The target was Integrator complex subunit 15 (IntS15) from Drosophila melanogaster, or possibly one domain of it. The site considered here was mostly helical, a mixture of hydrophobic, polar and charged side chains with a few loop residues alongside. The binder was a nanobody, and residues are numbered sequentially along each chain rather than by an antibody scheme.

Target sequence: MSMSIDSNKLLLRKGDMKLDNYPTCAVEALTRLETLIASRNKQNMVMQIISEFIFLERTPKDGDVRKSQALPISQMNLFQEFQLIIALIEYFSRPGRDATRNAIFLSLFGSHLTPQRSKLLSRLISTAVSGSVAPLLSSAGTWMQQVGCKTPLSLEVAQNIVSDFISYSRKTPEQLKQLPMVGPHFAANFMVAVADLYLNEQRSPTLNPPPDALLDTITEWMMENPTLCQASQQPLVLPAGAIAMPFTTPLAGLLRWVVLAPLVSNRSAYSNLHLSLLRALQQLVSSGESTALPSQDLMQIVKSLQSYCARLAESKTDPQADAAYQKCMERFAQAVQIALSSNCITNQIQLLCLLESLPPHKLMKIVIEAHKK

Starting nanobody: EVQLVESGGGLVQAGGSLRLFCAASGFTFSSYAMAWLRQAPGKRREWVALISSGGSTDYADSVKDRFTISRDNAKNTVSLQMNSLKPEDTAIYFCAKDYWGYFRSLDYWGQGTQVTVSS

The two are predicted to dock like this:
């Protein structure tokens, strides 16, 4: 490890790196980081190299002080941003040490990014999906699990994928359809994030359904890849001192879609997705790993149904006569019955008590009585 | 709607030259950066050359000093002068608008033009 000391020393010296040689200085910096990333006492140096030579940032000066935060200021022009994305695609496409690549990815794109870095991250990931760049998508999956799939940054990445491949695409791209095969860990974590964006009263007071093409794509993924939801729960090799985010799966969020969909949509794709989710719940016990359906997530579904029933009461409509409510409850009861039989729910006593607060439904009542003391 | 039409491709001997053209319509051409990309058989699409709205240029290392990108805002065209061609330059060449949108989407607006360099 001593054979590159003079090269490493030169990379650390500001005068020895030529910014007019972009992206060459960024590529050289990435190589240098491979030797530094394992050392805890070199984190300030790692951050300086990333900021100065990869993202071309400077420290705010007295004349620039408008914000109390000392956020770095990007000096990249549009060509340099384009060149950086190409260089990162090439770097992360190389075969080799997954742990080192993951550590570098997390150092570049941690949980607190400047607006410019977060924009570049979204562009990088969309480019990797477009190019079916499996090694980069593996690092992106690890990144999304580590920073958390429902954090604002992960939701922004998910929104950008929907925009790039569903909203603005002239046709449904094959690269998106093949994502579970190319990058299953990233595809599963993307499903956790995108499930949170739609049919979710915590995100919008109206229950906004997913775009039709997105729903169709997710439904096909689930039908064709029965173990895909398990791919979101991967062991991580973390940097020293890092704390892993709790494992999660897309099951709870997608269940919310299929249970609440009758309130806003008649699309038959929700029936196919519901069947795929019931099958996935039945298979989950065999995995033996983490709990797939936290009761907290299921209680969000109950709260949405309570809100809908409150609106029915205002219009003097009996929930037992409301076809949409009855279909929501049928789907919910089927999933809860299987999840309880498969032991996939945390805090199930709390959930059962909350389910009793909803207007009666025949199947749900049977399920509750079968599992109460 | 945005339309980009590439032309000028063909068969050329190694060491020869070729000039590609891209005719653009459906947007305010002078306000956007433009790029040339290429895709060889069995390989990923790669960037070749970039030109900003203000005329600043940049090139992939593999074509630097051999290729020259230019634009004519009056005619809404982008050109790529390719000199000292090598067999490795054989590819379908594509014109691209707004290269940030290009990175976020696989959709190219043009059909491409074939360049074949024989040894």
């Amino acid at each position: 490890m001593s054979m590159s000391i003079d090269s490493n020393k030169l990379l650390l010296r500001k005068g020895d790196m030529k910014l007019d040689n972009y992206p060459t200085c960024a590529v050289e910096a990435l190589t240098r980081l491979e030797t530094l990333i394992a050392s805890r006492n070199k984190q300030n140096m790692v951050m300086q190299i990333i900021s100065e030579f990869i993202f071309l940032e400077r420290t705010p000066k007295d004349g620039d002080v408008r914000k109390s935060q000392a956020l770095p200021i990007s000096q990249m022009n549009l060509f340099q941003e384009f060149q950086l994305i190409i260089a990162l695609i090439e770097y992360f496409s190389r075969p080799g040490r997954d742990a080192t690549r993951n550590a570098i990815f997390l150092s570049l794109f941690g949980s607190h990014l400047t607006p410019q870095r977060s924009k570049l991250l979204s562009r990088l990931i969309s480019t990797a999906v477009s190019g079916s760049v499996a090694p980069l998508l593996s690092s992106a999956g690890t990144w999304m699990q580590q920073v958390g799939c429902k954090t604002p940054l992960s939701l922004e990445v998910a929104q950008n994928i929907v925009s790039d491949f569903i909203s603005y695409s002239r046709k449904t791209p094959e690269q998106l359809k093949q994502l579970p095969m190319v990058g299953p860990h990233f595809a599963a974590n993307f499903m956790v994030a995108v499930a949170d964006l739609y049919l979710n009263e915590q995100r919008s007071p109206t229950l906004n359904p997913p775009p039709d093409a997105l729903l169709d794509t997710i439904t096909e993924w689930m039908m064709e890849n029965p173990t895909l939801c398990q791919a979101s729960q991967q062991p991580l090799v973390l940097p020293a001192g890092a704390i892993a985010m709790p494992f999660t799966t897309p099951l709870a969020g997608l269940l919310r879609w299929v249970v609440l969909a009758p309130l806003v949509s008649n699309r038959s794709a929700y029936s196919n997705l519901h069947l795929s989710l019931l099958r996935a719940l039945q298979q989950l016990v065999s995995s033996g790993e983490s709990t797939a359906l936290p009761s907290q997530d299921l209680m969000q579904i109950v709260k949405s149904l309570q809100s809908y029933c409150a609106r029915l009461a205002e219009s003097k409509t009996d929930p037992q006569a409301d076809a949409a409510y009855q279909k929501c409850m049928e789907r919910f009861a089927q999933a809860v019955q299987i999840a309880l039989s498969s032991n996939c729910i945390t805090n199930q006593i709390q959930l059962l008590c909350l389910l009793e607060s909803l207007p009666p439904h025949k199947l749900m009542k049977i399920v509750i009585e079968a599992h109460k003391k | 709607e945005v339309q980009l039409v590439e032309s000028g491709g063909g068969l050329v001997q190694a060491g020869g030259s070729l000039r590609l053209f891209c005719a653009a319509s459906g947007f305010t051409f002078s306000s956007y950066a433009m790029a040339w990309l290429r895709q060889a058989p069995g390989k990923r699409r790669e960037w070749v050359a970039l030109i900003s709205s203000g005329g600043s240029t940049d090139y992939a290392d593999s074509v630097k000093d051999r290729f020259t990108i230019s634009r004519d805002n009056a005619k809404n065209t982008v050109s790529l002068q390719m000199n000292s061609l090598k067999p490795e330059d054989t590819a379908i060449y594509f014109c691209a608008k707004d290269y940030w949108g290009y990175f976020r989407s696989l959709d190219y607006w043009g059909q491409g033009t074939q360049v074949t360099v024989s040894s």

Every structure and binding outcome below was computed, with no experimental measurement behind it.

The first step combined D58→Y in the binder's CDR2 with W100→M and Y108→S in CDR3. The starting nanobody could not be placed reliably on the target, so the old residues had no contacts worth interpreting. The bottom line on this trio was predicted binding as poor as before. The variant had no dependable placement either, and the start was kept.

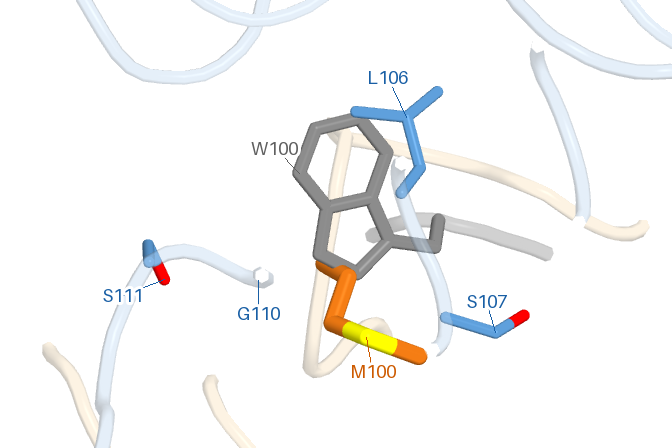
W100→M near target L106, S107, G110 and S111, with the old binder laid onto the new pose, the old side chain gray, the new one orange and target residues blue. Each close-up shows one of several predicted models, with close polar atoms joined by dashes; the text goes by what most predictions agree on, which may be fewer bonds.

The second step paired S52→D in CDR2 with W100→M, again with no trustworthy contacts to begin from. This form of the binder was predicted to grip the target just as poorly. Adding an acid and removing a bulky ring left its position unresolved, and the start remained the best design so far.

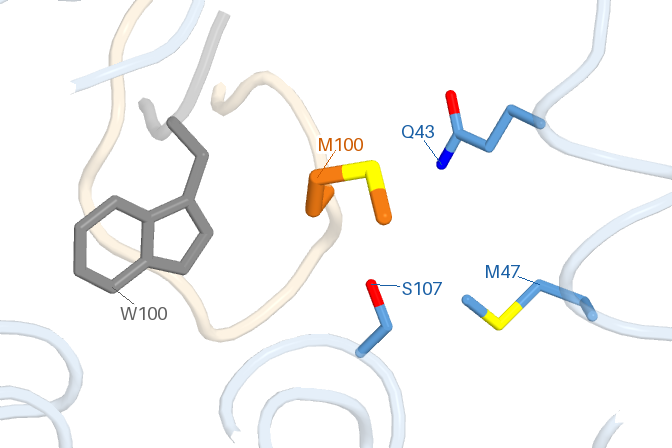
W100→M near target Q43, M47 and S107, with the old binder laid onto the new pose.

The third step applied S53→E, D58→Y, W100→M, G101→D and S105→A to the same unplaced start. These mutations left the nanobody a far stronger predicted binder, and all were carried forward. Binder Y58 now lay against target N77 and F79, M100 rested on target R123, and A105 grazed target Q175, while E53 and D101 had no consistent partner. Tyrosine can cover an aromatic neighbor, and flexible methionine can follow the hydrocarbon stem of an arginine. Yet both had been present in the first step, so the gain could be credited only to the combination.

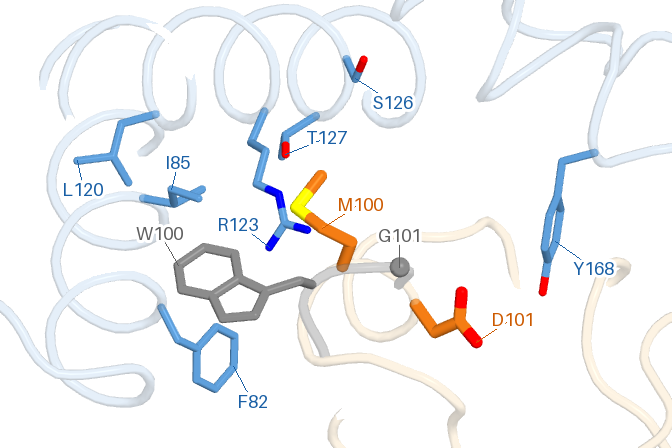
W100→M and G101→D with target F82, I85, L120, R123, S126, T127 and Y168.

The fourth step tried E53→S, Y99→S and A105→W. Binder E53 had no regular contact and A105 only brushed target Q175, but Y99 nestled among target L78, E81, F82, I85 and R123, hydrogen bonding to E81 and R123. As modelled, this variant probably bound the target worse, and it was set aside. S99 kept only a backbone hydrogen bond with target R123, W105 leaned on target F82, and S53 skimmed target K119. The nanobody shifted, bringing its F27 and T28 to target Y168 and its Y32 to target D164, while its W47 and F103 left target F82 and its Y58 left target N77. Removing the well-surrounded Y99 ring was a plausible cause, though it was not tested alone.

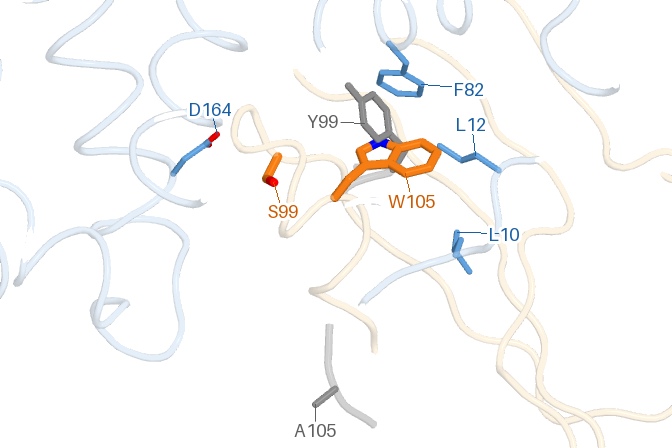
Y99→S and A105→W with target L10, L12, F82 and D164, the old binder laid onto the new pose.

The fifth step made E53→S and S56→H, at two CDR2 positions with no lasting hold on the target. The bottom line was far poorer predicted binding, and neither mutation was kept. The nanobody could no longer be placed with confidence, a result the old contacts did not explain.

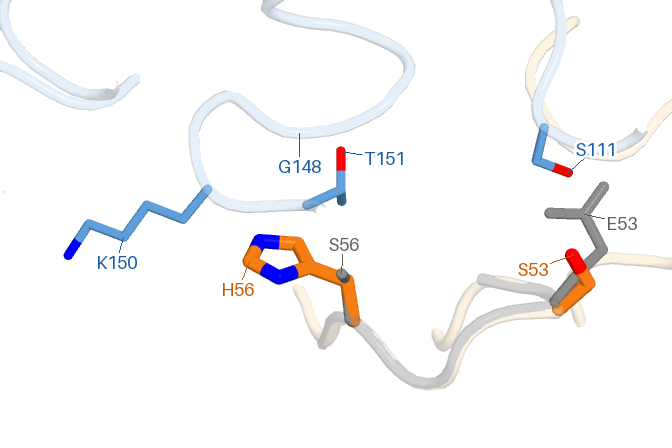
S56→H and E53→S with target S111, G148, K150 and T151, the old binder laid onto the new pose.

The sixth step combined S56→Y with Y108→S. Binder S56 had no settled partner, and Y108 only grazed target Y168. This form was predicted to grip the target more tightly and became the best design so far. Neither new side chain made a persistent contact, but binder D101 gained a hydrogen bond to target Y168. Trimming residue 108 may have let CDR3 settle beside that tyrosine, although a contribution from Y56 could not be excluded.

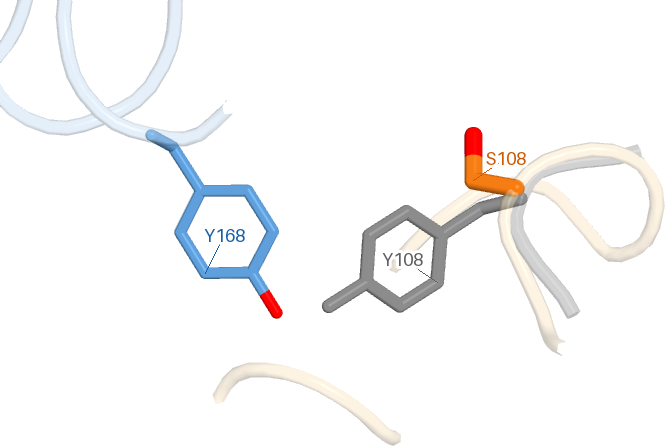
Y108→S beside target Y168.

The seventh step made E53→S and M100→L. Binder E53 had no stable contact, whereas M100 lay against target R123. The pair left the nanobody a far weaker predicted binder, and it was dropped. No reliable placement remained. Branched leucine may have fitted against the arginine less well than methionine did. However, every variant carrying E53→S had fared worse or probably worse, so the glutamate may have mattered indirectly.

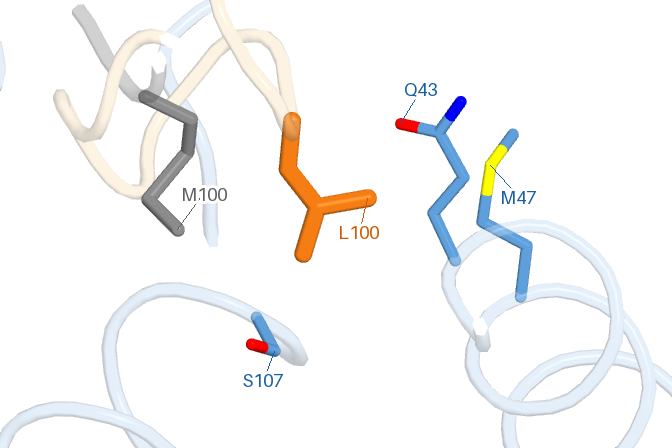
M100→L near target Q43, M47 and S107, with the old binder laid onto the new pose.

The eighth step joined S31→D in CDR1 with Y99→F. Binder S31 had no regular partner, while Y99 sat among target L78, F82 and I85 and hydrogen bonded to target E81 and R123. This variant was computed to bind the target far worse and was discarded. Its position on the target became uncertain. Phenylalanine keeps the ring but lacks the hydroxyl, so lost hydrogen bonding was a reasonable suspect, though the new charge at 31 could also have been responsible.

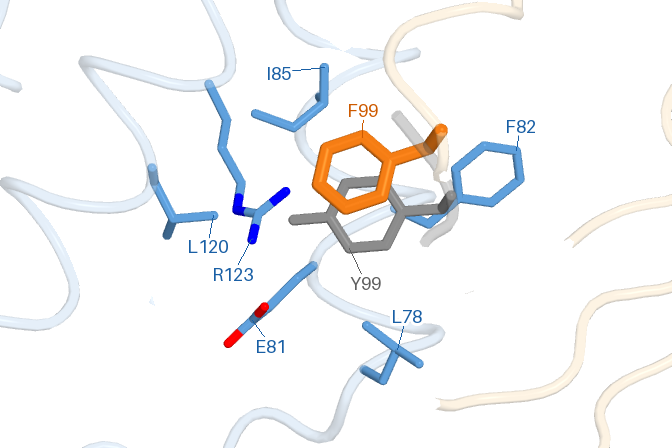
Y99→F among target L78, E81, F82, I85, L120 and R123.

The ninth step was A105→W alone, replacing an alanine that lightly touched target Q175. The bottom line on this mutation was poorer predicted binding, so alanine stayed. For all its size, the tryptophan only brushed target S130 and Q175. Elsewhere, binder S52 met target L78, L106 met target Y168, and D107 formed a salt bridge with target K171. Meanwhile binder V2 left target Y168, and R104 lost a hydrogen bond to the backbone of target D164. The rigid ring seemed to rearrange the interface while finding little to cover itself.

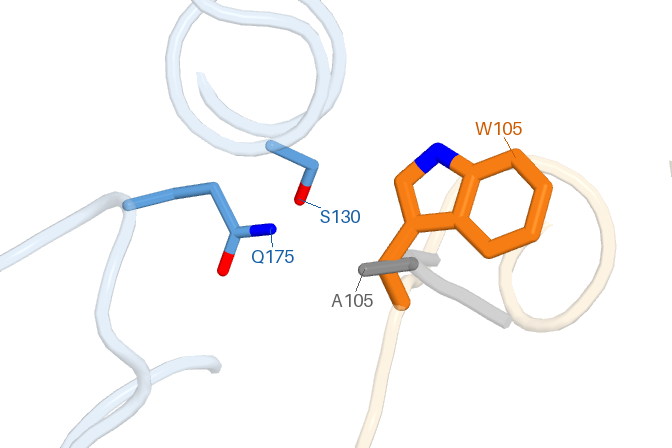
A105→W beside target S130 and Q175.

The tenth step paired Y32→N in CDR1 with A105→S. Binder Y32 had no consistent contact, and A105 just reached target Q175. This form was predicted to grip the target slightly more tightly, and both mutations went forward. N32 found no steady partner, S105 grazed Q175 as alanine had, and binder R104 lost its hydrogen bond to the target D164 backbone. The contacts did not explain the small gain, but they suggested that losing this bond was not enough to explain the previous step.

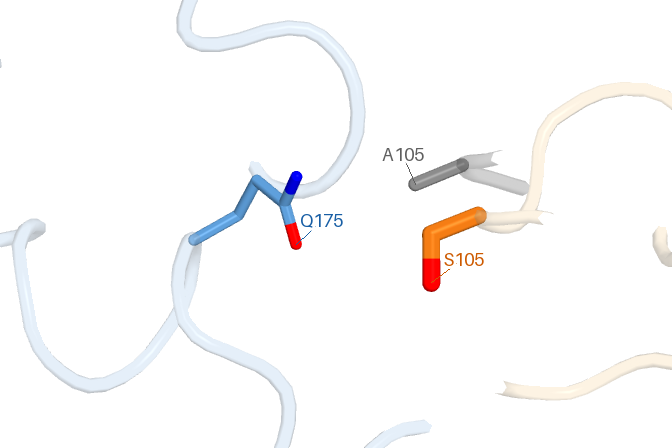
A105→S beside target Q175.

The eleventh step tried Y56→H, the framework mutation D61→K, and S105→K. Of the old residues, only S105 had even a light contact, with target Q175. The changes left the nanobody about an equally good predicted binder and were not adopted. K105 pressed more fully against Q175, and binder S52 reached target L78, while H56 and K61 had no fixed partners. A long, flexible side chain apparently could fit at 105, without an evident reward.

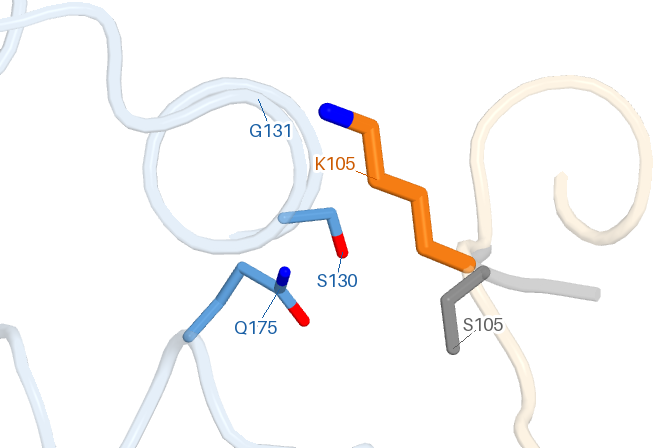
S105→K with target S130, G131 and Q175.

The twelfth step combined A33→S in CDR1 with D61→K and S105→K. Binder A33 rested on target L78, D61 had no regular contact, and S105 skimmed target Q175. In the prediction, this variant bound the target slightly worse, and it was not kept. S33 still met L78, K105 lay against Q175, and K61 remained unpartnered. Both lysines had appeared in the preceding neutral variant, which hinted that a polar hydroxyl suited the leucine less well than alanine did. The comparison was imperfect, because that variant also carried H56.

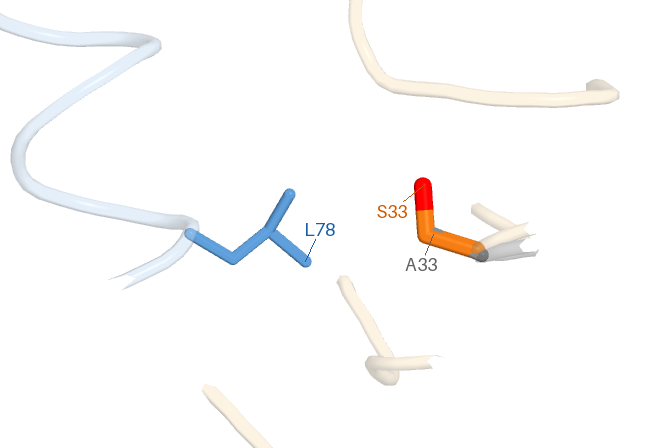
A33→S beside target L78.

The thirteenth step made D61→K, M100→F and S105→Q. Beforehand, binder M100 lay on target R123, S105 brushed target Q175, and D61 held nothing steadily. The bottom line was poorer predicted binding, and the set was rejected. F100 touched target R123 and D164, while Q105 hydrogen bonded to target S130 and Q175 and also met P173. K61 stayed free. Binder D107 gained a hydrogen bond to target S169, and binder S108 met target Y168 as V2 left it. These added contacts did not account for the decline. Perhaps the stiffer ring at 100 fitted poorly, or the new hydrogen bonds merely replaced bonds to water.

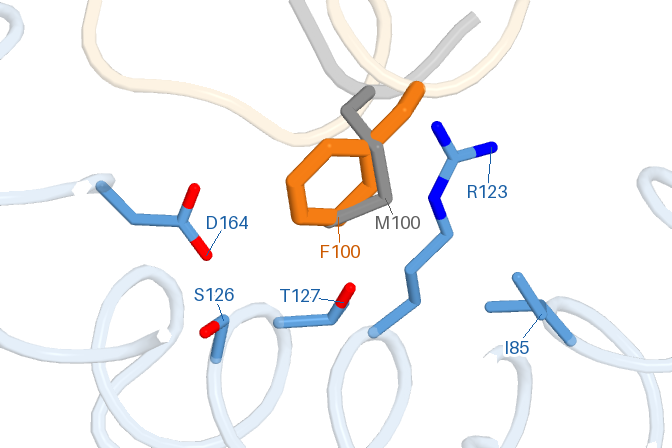
M100→F with target I85, R123, S126, T127 and D164.

The fourteenth step was Y58→Q alone, at a binder tyrosine that by then covered target N77, L78 and F79. The Q58 form was predicted to grip the target less tightly, so tyrosine was retained. Glutamine reached only F79, although binder Y56 now lay against N77 and hydrogen bonded to it. The broad aromatic face probably covered this largely hydrophobic patch better than a narrow, polar side chain could.

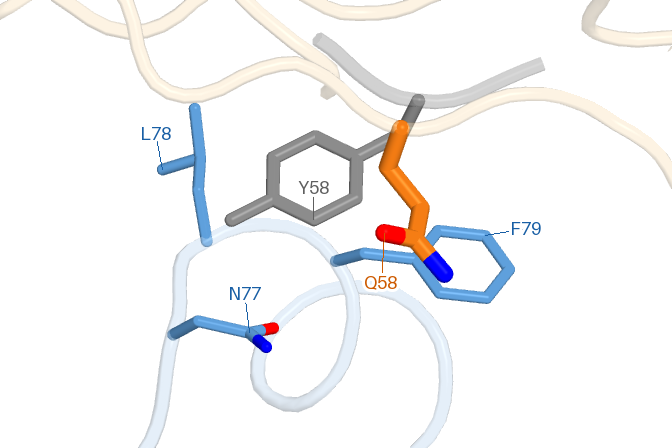
Y58→Q with target N77, L78 and F79.

The best design overall came from the tenth step and was predicted to bind far better than the start, with a confidently modelled interface. It carried Y32→N, S53→E, S56→Y, D58→Y, W100→M, G101→D and Y108→S, with position 105 back at its original serine.

Final nanobody: EVQLVESGGGLVQAGGSLRLFCAASGFTFSSNAMAWLRQAPGKRREWVALISEGGYTYYADSVKDRFTISRDNAKNTVSLQMNSLKPEDTAIYFCAKDYMDYFRSLDSWGQGTQVTVSS

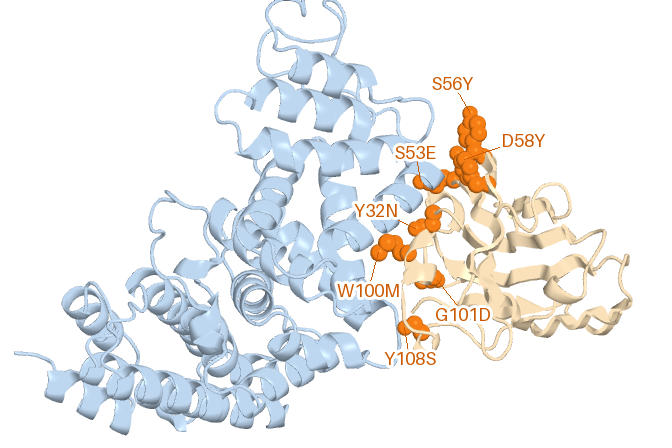
The whole final complex, with the target pale blue, the binder pale orange and side chains that differ from the start as orange spheres.

For this target, the predictions favored a hydrophobic, largely aromatic cover over the helical surface from L78 to I86. Binder Y99 lay at its heart, hydrogen bonding to target E81 and R123, while binder Y58 covered target N77, L78 and F79. Binder A33, W47, L50, Y102 and F103 completed the cover. Around it, binder D98, R104 and E1 formed salt bridges with target R123, D164 and R170 respectively, binder M100 rested on target R123, and binder V2, D101 and R104 engaged target Y168. Many of these positions were never varied, so their roles were inferred from the model alone.

Single mutations gave the clearest predicted preferences: tyrosine over glutamine at 58, and no tryptophan at 105, where alanine or serine sufficed. Combined mutations more tentatively favored tyrosine with its hydroxyl at 99, flexible methionine over leucine or phenylalanine at 100, small nonpolar alanine at 33, and glutamate at 53. The predictions also argued against enlarging side chains merely to add contacts at the rim, and against assuming that a residue with no target contact was safe to change.